# Fitting a small helical binder to a cysteine-lined patch

The target was the N-terminal MTTase domain of tRNA-2-methylthio-N(6)-dimethylallyladenosine synthase from *Ruegeria pomeroyi*. In enzymes of this family, three conserved cysteines in this domain hold an iron-sulfur cluster.

The site posed a mixed chemical problem. Cysteines, a methionine and an isoleucine offered a largely nonpolar surface, while acids, arginines, a tyrosine and several amides stood close by. A binder had to fill the first kind of surface without leaving the second kind unpaired.

The structures and the outcomes below were all computed; no binding was ever measured.

Target sequence: KKLFIKTYGCQMNVYDSERMAEALGGQGYVETQSAEDADMILLNTCHIREKAAEKVYSELGRFKGLKAAKPDLKIGVAGCVAQAEGEEIMRRQPLVDLVVGPQSYHRLPELEAKTRA

The binder was a 93-residue helical protein.

Starting binder sequence: NHNRRRLLRAFREIYRMYLRHRKLFRNLRKEVRELLENNPEEFEEMIRYILIRFGIELTEEFIRFMWDAFSRLARLSDEEARRLLEYYIRLLQ

In silico complex, binder last:
């Protein structure tokens, strides 16, 4: 399986993206630099300003065509926007399959498995 | 007390970054130095992100504490930054 992570913001968030990729490696994922090749796309968000969620929702719209073309593609949101918005992300963007906050990255293998069940 | 434990966890995670991910640790410190010199408002946004990342309350007290800690860490050598991290970890235990 191929994982595409788009990392926003600072080096702390880069660190977290690397930890997430390591965790998903146990689920058979290898990183790709191409969203078109991915079996999972993760947006690892860093923006905490009031309008940061709208930027995430706009970015998610760009993957709508990819998900339509690949029924097995899973899309996730991590980071600050995931923590701040929670399940509301999935209500606003039904194409999102998982939301994981920074305190829950250790659960990522479990959450990924649930998207495939 | 909850914030104290969350602060301790934050410094322990940064210490783990030093121990196991040295290039990222140096990049973080370089990023902080550049923001302090060129865009301190963005540095405050980074501090607020870190507080949120670790579940720490967004108060002026915690923002100033973390601002000071990261500023000091960024200006030291790797070895001095390690010692400062160890100091904060002992202080918060």
């Amino acid at each position: 399986k191929k994982l595409f992570i788009k990392t926003y913001g600072c080096q702390m968030n880069v660190y977290d993206s690397e930890r997430m990729a390591e965790a998903l490696g146990g689920q058979g994922y290898v990183e790709t630099q191409s969203a078109e090749d991915a079996d999972m796309i993760l947006l690892n968000t860093c923006h905490i300003r009031e309008k940061a969620a709208e930027k995430v929702y706009s970015e998610l719209g760009r993957f709508k065509g990819l998900k339509a073309a690949k029924p097995d593609l899973k899309i996730g949101v991590a980071g600050c926007v995931a923590q701040a918005e929670g399940e509301e992300i999935m209500r606003r963007q039904p194409l999102v399959d998982l939301v994981v906050g920074p305190q829950s990255y250790h659960r990522l293998p479990e959450l990924e498995a649930k998207t495939r069940a | 007390n909850h914030n104290r434990r969350r602060l301790l966890r934050a410094f322990r995670e940064i210490y783990r970054m030093y121990l196991r991910h040295r290039k990222l640790f140096r990049n973080l410190r370089k990023e902080v130095r550049e923001l302090l010199e060129n865009n301190p408002e963005e540095f405050e946004e980074m501090i607020r992100y870190i507080l949120i990342r670790f579940g720490i309350e967004l108060t002026e007290e915690f923002i100033r504490f973390m601002w000071d800690a990261f500023s000091r860490l960024a200006r030291l050598s790797d070895e001095e930054a390690r010692r400062l991290l160890e100091y904060y970890i002992r202080l918060l235990q």

In the starting model, three binder helices met the target. From helix 1, Glu13 and Met17 reached target Tyr15. From helix 2, Leu24 lay against target Val14 and Tyr15, Leu28 touched target Gln11, and Glu31 sat by target Cys10. Helix 3 supplied Tyr49, set among the target's cysteines, and Arg53, paired with target Asp16. Each trial below altered the incumbent, meaning the best design so far.

## Trial 1: Glu31→Gln

This replacement fell in the middle of the binder's helix 2. It was expected to reduce affinity sharply, so the incumbent stayed. Glu31 had rested against target Cys10, and its side chain had hydrogen-bonded to the backbone of target Gln11. With Gln31, the model gave no trustworthy placement of the binder. Gln is nearly the same size as Glu but carries no charge, so the negative charge itself probably mattered here.

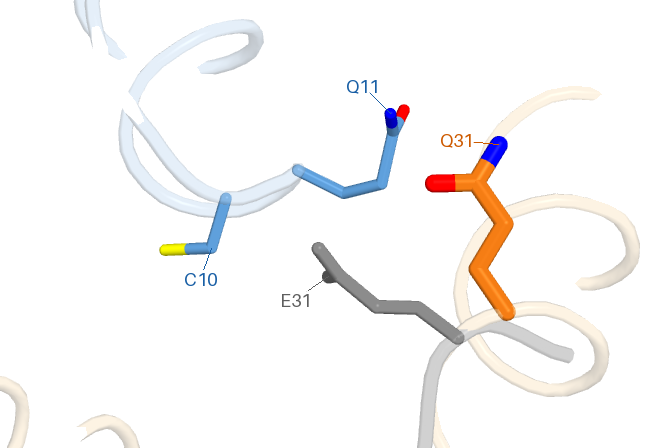
Binder Glu31→Gln, with the old side chain in gray, the new one in orange and target residues Cys10 and Gln11 in blue, the variant being laid onto the earlier design's pose. Dashes in these pictures mark polar contacts in a single prediction; some don't hold up in repeat predictions, and the text doesn't count them.

## Trial 2: Glu31→Val

The same helix 2 position next received a small, branched, nonpolar side chain. A large drop in affinity was predicted, and the incumbent was kept. Val31 could not replace the hydrogen bond that Glu31 had made to the backbone of target Gln11, because its side chain has no polar group. Again no dependable pose emerged. The likely reason was the loss of both charge and polarity beside target Cys10 and Gln11.

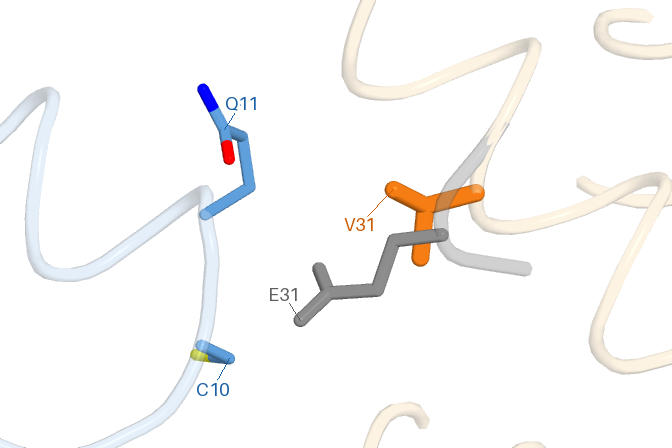
Binder Glu31→Val beside target residues Cys10 and Gln11.

## Trial 3: Arg53→Asn

Position 53 lay on helix 3 of the binder. Replacing its Arg with Asn was expected to reduce affinity greatly, and the incumbent went on unchanged. Arg53 had formed a salt bridge with target Asp16 and had lain against target Pro102. Asn53 is shorter and neutral, so it could not form that salt bridge, which may be why the model no longer placed the binder with any confidence.

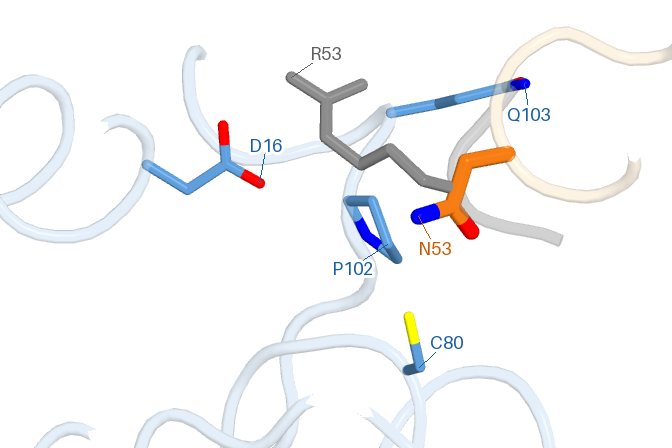
Binder Arg53→Asn, shown with target residues Asp16, Cys80, Pro102 and Gln103.

## Trial 4: Arg48→Ile

Arg48, also on helix 3, gave way to a nonpolar residue. The change was expected to reduce affinity, by a plain margin rather than a drastic one, and was not carried forward. Arg48 had made only marginal contact with target Ile48, whereas the new Ile48 of the binder rested firmly against it. Elsewhere, binder Glu42 lost its salt bridge with target Arg49. One contact was gained and another lost, and the contacts alone did not settle which change, if either, drove the result.

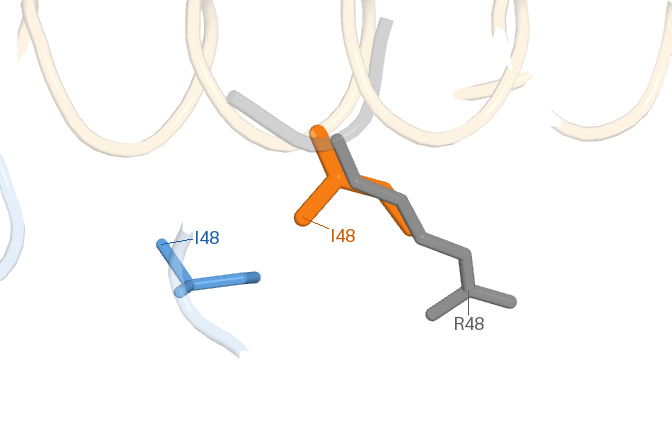
Binder Arg48→Ile, drawn with target residue Ile48.

## Trial 5: Tyr49→His/Ile56→Val

Two replacements were made together, one on helix 3 and one in the loop after it. Affinity was expected to stay about the same, and the incumbent held its place. Tyr49 had touched target Cys10, Met12, Cys46, Ile48 and Cys80, and had hydrogen-bonded to target Asn13. His49 kept only Cys46 and Cys80. Position 56 had no steady target contact before or after. The contacts did not explain why so much lost contact carried no predicted penalty.

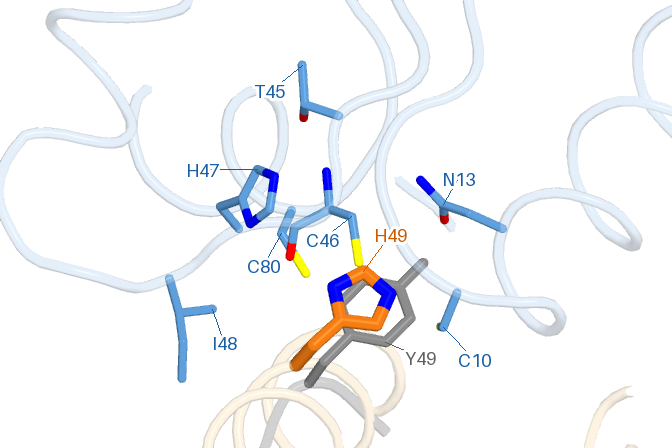
Binder Tyr49→His among target residues Cys10, Asn13, Cys46, Ile48 and Cys80.

## Trial 6: Arg48→Ser

Helix 3 position 48 was now given a small polar side chain. The predicted affinity hardly moved, and the incumbent was retained. Ser48, like Arg48 before it, only grazed target Ile48. Binder Glu42 again lost its salt bridge with target Arg49, just as it had with Ile at position 48, yet this time without a predicted cost. Loss of that salt bridge was therefore not enough to account for the poorer result with Ile.

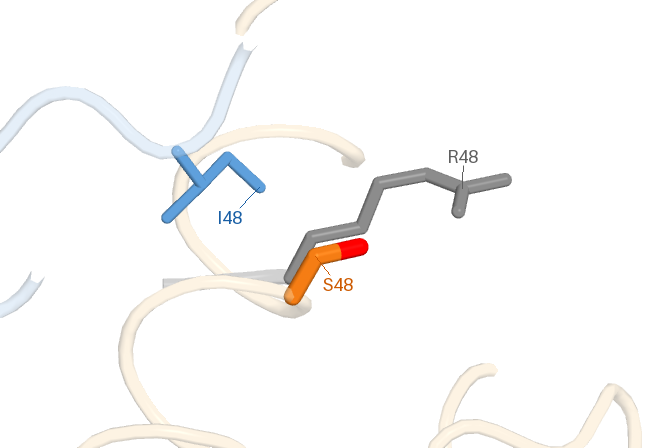
Binder Arg48→Ser near target residue Ile48.

## Trial 7: Glu31→Ile

Helix 2 position 31 was changed once more, to a larger nonpolar residue than Val. The replacement was expected to reduce affinity severely, leaving the incumbent as it was. The contact with target Cys10 and the hydrogen bond to the backbone of target Gln11 both belonged to Glu31, and no reliable pose survived without it. Ile31 offered more nonpolar bulk than Val31 but no charge, and the extra bulk evidently did not compensate in the model.

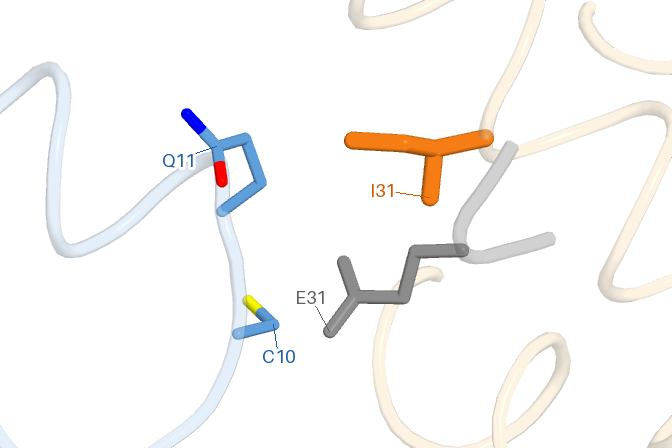
Binder Glu31→Ile, with target residues Cys10 and Gln11.

## Trial 8: Tyr49→Phe

This helix 3 replacement removed a single hydroxyl group and kept the aromatic ring. It was expected to enhance affinity, by a plain margin, and the Phe49 design became the new incumbent. Phe49 still touched target Cys10, Met12, Cys46, Ile48 and Cys80. The hydrogen bond to target Asn13 was gone, but the ring now lay against that residue instead. Binder Met46 also came to rest on target Ile48. A plausible reading is that a wholly nonpolar ring suited these largely nonpolar neighbors better than one bearing a hydroxyl.

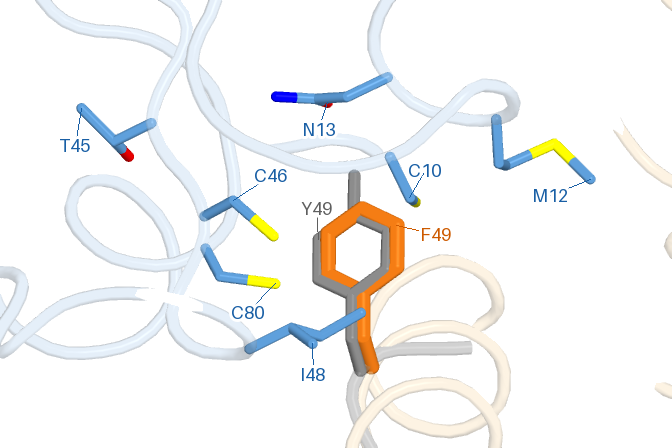
Binder Tyr49→Phe among target residues Cys10, Met12, Asn13, Cys46, Ile48 and Cys80.

## Trial 9: Arg16→Ala/Arg53→Tyr

One replacement was on helix 1 and the other on helix 3. Together they were expected to reduce affinity drastically, so the Phe49 design remained the incumbent. Arg16 had barely reached target Tyr15. Arg53 had done far more: it lay against target Asp16 and Pro102, kept its salt bridge with Asp16, and hydrogen-bonded through its backbone to target Gln103. The model lost its confident placement of the binder. A neutral Tyr53 could not maintain the salt bridge, a likely contributor, although the pair did not separate its effect from that of Ala16.

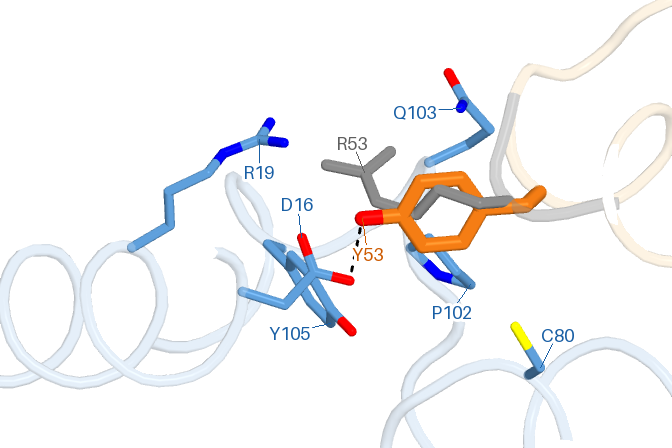
Binder Arg53→Tyr, shown with target residues Asp16, Pro102, Gln103 and Tyr105.

## Trial 10: Leu28→Trp/Glu31→Met

Both replacements sat on helix 2. A steep fall in affinity was predicted, and the incumbent did not change. Leu28 had rested against target Gln11, while Glu31 had touched target Cys10 and hydrogen-bonded to the backbone of Gln11. No credible pose remained. Met31, like Gln, Val and Ile before it, lacked the negative charge, which could account for the result. The effect of the much larger Trp28 could not be judged from this pair.

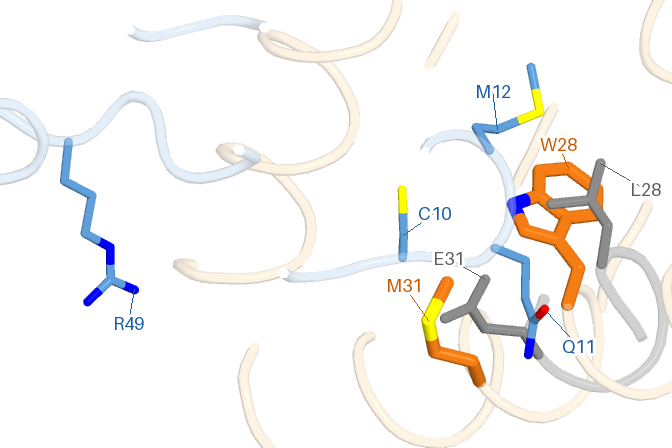
Binder Leu28→Trp and Glu31→Met around target residues Cys10, Gln11 and Met12.

## Trial 11: Glu13→Ala/Phe54→Asp

Here helix 1 and helix 3 each received one replacement. The pair was expected to reduce affinity, plainly but not drastically, and was set aside. Glu13 had touched target Tyr15 and hydrogen-bonded to it; Ala13 kept the touch but had no side chain able to form the bond. Position 54 made only fleeting contact with target Gln103 either way.

Other contacts shifted too. Binder Arg16 moved against target Tyr15 but also came close to the like charge of target Arg19. Binder His21 left Arg19 and hydrogen-bonded to target Glu18, and binder Phe49 lost target Met12. The missing hydrogen bond may have contributed, but neither replacement could be singled out.

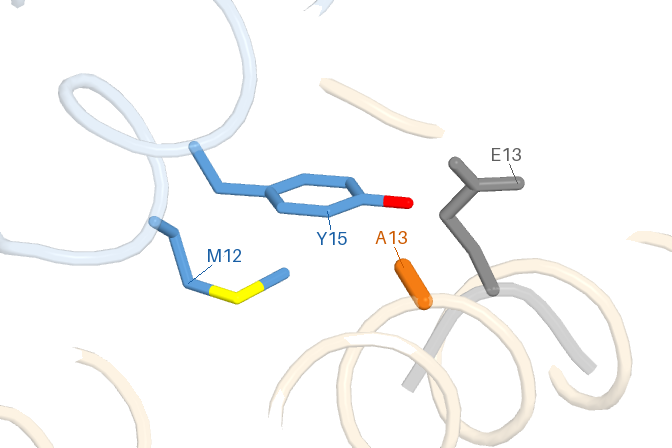
Binder Glu13→Ala, with target residues Met12 and Tyr15.

## Trial 12: Leu28→Ile

This time helix 2 position 28 was changed alone. The replacement was expected to reduce affinity by a large amount, and the Phe49 design stayed in place. Leu28 had lain against target Gln11; with Ile28 the model found no pose it could support. Leu and Ile contain the same atoms and are equally nonpolar, differing only in where the side chain branches. Shape, rather than polarity, was therefore the probable issue.

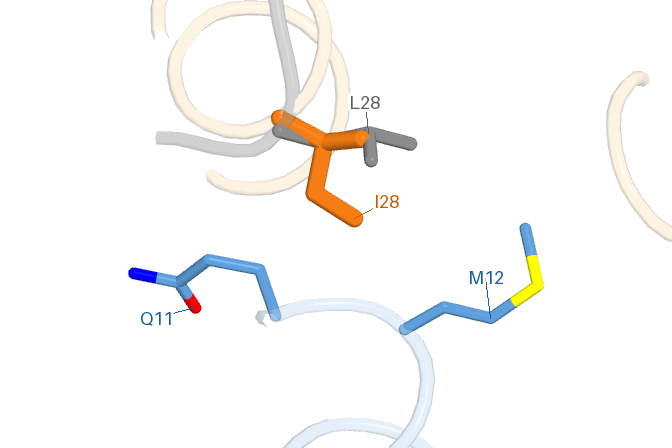
Binder Leu28→Ile near target residues Gln11 and Met12.

## Trial 13: Arg53→Phe

Helix 3 position 53 was given an aromatic residue with no accompanying change. A large loss of affinity was predicted, so the incumbent was left alone. The salt bridge that Arg53 had made with target Asp16 was out of reach for an uncharged Phe53, and the binder's placement again became unreliable. Asn, Tyr and Phe differ widely in size and character, but all lack the positive charge, making that the most likely common cause.

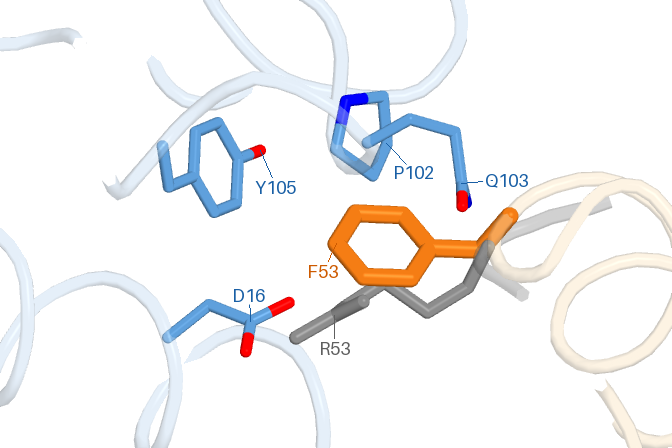
Binder Arg53→Phe with target residues Asp16, Pro102, Gln103 and Tyr105, the variant being laid onto the earlier design's pose.

## Trial 14: Leu24→Phe

Position 24 lay near the start of helix 2. Phe there was expected to leave affinity essentially unchanged, and the incumbent was kept. Leu24 had touched target Val14 and Tyr15. The larger Phe24 held both and added target Glu18, while binder Met46 lost its contact with target Ile48. The gain and the loss may have offset each other.

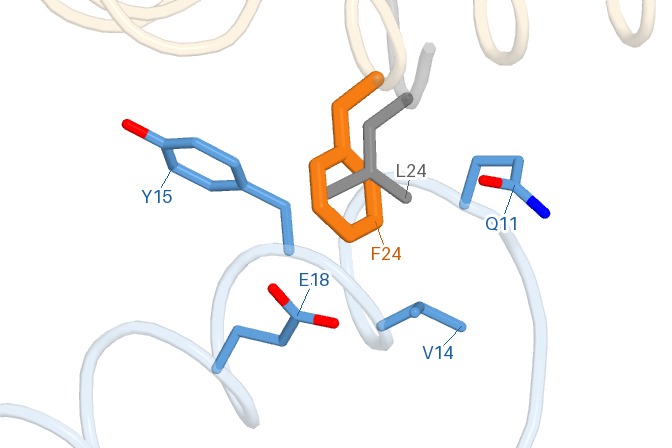
Binder Leu24→Phe beside target residues Val14, Tyr15 and Glu18.

## Trial 15: Leu24→Lys/Glu42→Asp

The next pair joined a helix 2 position to one on helix 3. It was expected to reduce affinity very substantially and was not adopted. Leu24 had made nonpolar contact with target Val14 and Tyr15, and Glu42 had formed a salt bridge with target Arg49. No convincing pose was obtained. Lys24 introduced a positive charge where a nonpolar residue had been, and Asp42 kept the negative charge on a shorter side chain. The contacts did not show which of the two was responsible.

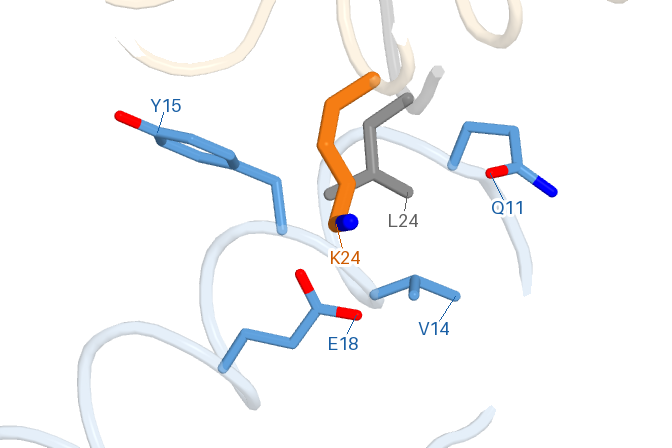
Binder Leu24→Lys, drawn with target residues Val14, Tyr15 and Glu18.

## Trial 16: Leu24→Asn/Ile52→Met

Again one replacement was on helix 2 and one on helix 3. The pair was expected to enhance affinity, by a plain margin, and the design carrying Asn24, Phe49 and Met52 became the incumbent. Asn24 gave up target Val14 but kept Tyr15 and hydrogen-bonded to target Glu18. Ile52 had touched target Cys80; Met52 lay against target Ile48 instead, and its backbone hydrogen-bonded to target Gln83.

Nearby, binder Met46 moved from target Ile48 to Cys10, and binder Arg53 lost some contact with target Asp16. A polar Asn facing a charged Glu was a reasonable match, but the benefit belonged to the pair and could not be divided.

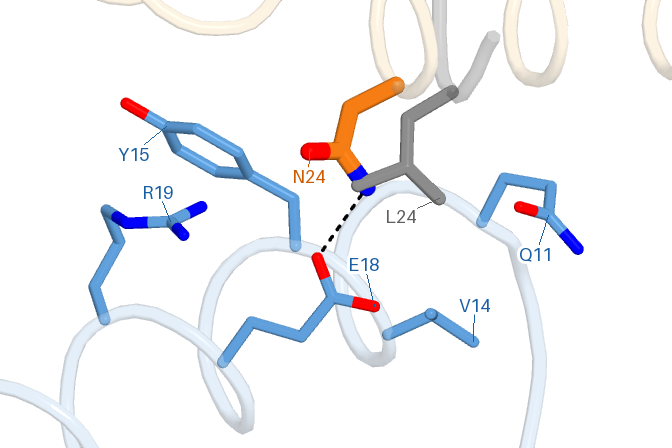
Binder Leu24→Asn near target residues Val14, Tyr15, Glu18 and Arg19.

## Trial 17: Glu45→Asp/Ile50→Leu

Both replacements were on helix 3. Little change in affinity was expected, and the incumbent stood. Glu45 had touched target Arg49 and formed a salt bridge with it; the shorter Asp45 preserved the salt bridge and also met target Ile48. Position 50 went from no steady contact to touching target Met12. Against this, binder Glu13 lost target Tyr15 and came near the like charge of target Asp16, and binder Met46 lost target Cys10. Gains and losses may have roughly balanced.

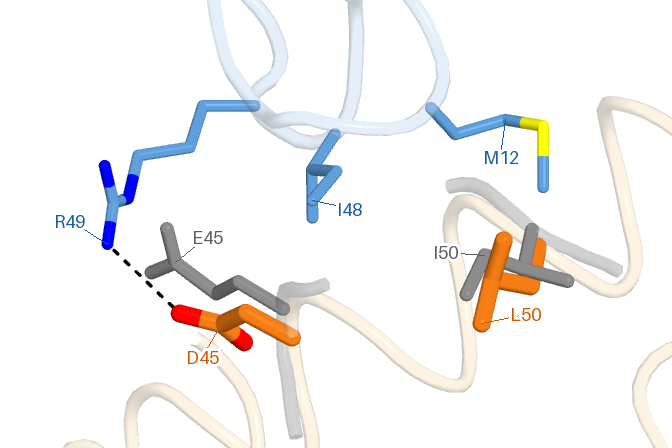
Binder Glu45→Asp and Ile50→Leu around target residues Met12, Ile48 and Arg49.

## Trial 18: Lys30→Arg/Ile50→Leu

Leu50 appeared again, now with a helix 2 replacement that preserved positive charge. Affinity was expected to remain about level, and the incumbent was not displaced. Neither Lys30 nor Arg30 held a steady target contact. Leu50 again touched target Met12, joined by binder Phe54. Binder Glu13 again lost target Tyr15 and approached target Asp16, and Met46 again lost target Cys10. Since these shifts recurred with a different partner, they probably accompanied Leu50.

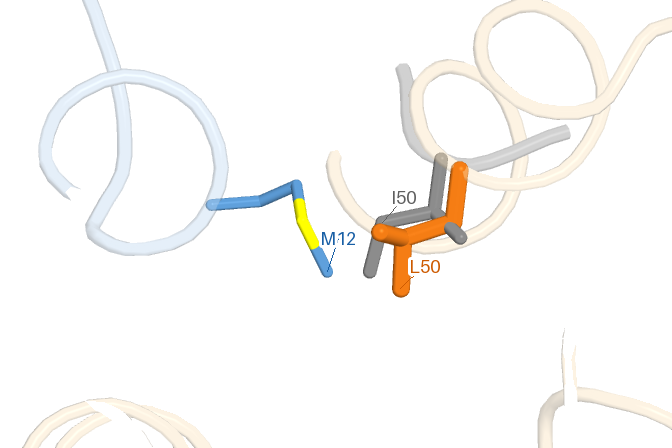
Binder Ile50→Leu, with target residue Met12.

## The final design

The best design overall was the one from trial 16, with Leu24→Asn, Tyr49→Phe and Ile52→Met. Its predicted affinity was far better than that of the starting binder, and its modelled interface was confident.

Final binder sequence: NHNRRRLLRAFREIYRMYLRHRKNFRNLRKEVRELLENNPEEFEEMIRFILMRFGIELTEEFIRFMWDAFSRLARLSDEEARRLLEYYIRLLQ

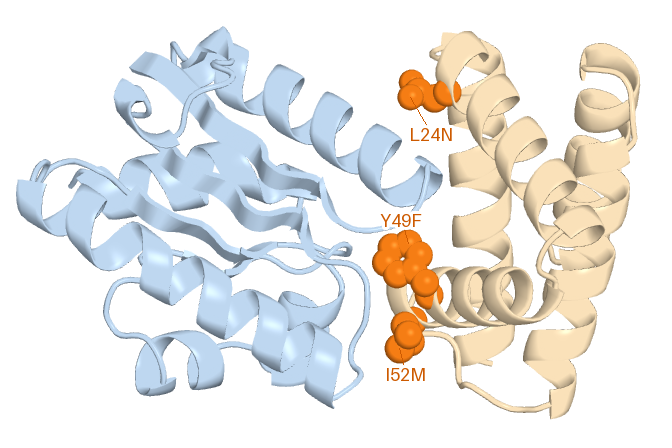
The whole final complex, with the target in pale blue, the binder in pale orange and the side chains that differ from the start as orange spheres.

## What this target wanted from a binder

The predictions favored keeping three binder positions as they were. Position 31 called for Glu, beside target Cys10 and the backbone of Gln11: Gln, Val and Ile each failed alone, and Met failed alongside Trp28. Position 53 called for Arg, opposite target Asp16: Asn and Phe failed alone, as did Tyr together with Ala16. Position 28 called for Leu against target Gln11. Even Ile was predicted to be far worse, while Trp was never tested on its own.

Amid the target's cysteines, position 49 favored a flat, nonpolar ring. Phe was expected to outperform Tyr, and His, tried with a distant loop change, merely matched Tyr.

Position 24 was more tolerant. Phe did as well as Leu, and Asn, able to hydrogen-bond to target Glu18, belonged to the improved pair with Met52. Lys there was a risk, though it was tested only with Asp42. Met52 likewise looked favorable only in company with Asn24.

At the edges, the predictions favored an acid at position 45 to pair with target Arg49, and advised against Ile at position 48, where Ser was harmless. Glu13 was worth keeping as a precaution: its loss came with a poorer result, but only alongside Asp54, and later designs lost its contacts without a predicted penalty.

The broad lesson was to match charge with charge at target Asp16 and Arg49, keep an acid beside Cys10 and Gln11, and place a nonpolar ring among the cysteines. Added contact was no guarantee of gain: Ile48 and Leu50 both touched more of the target, and neither was expected to improve affinity.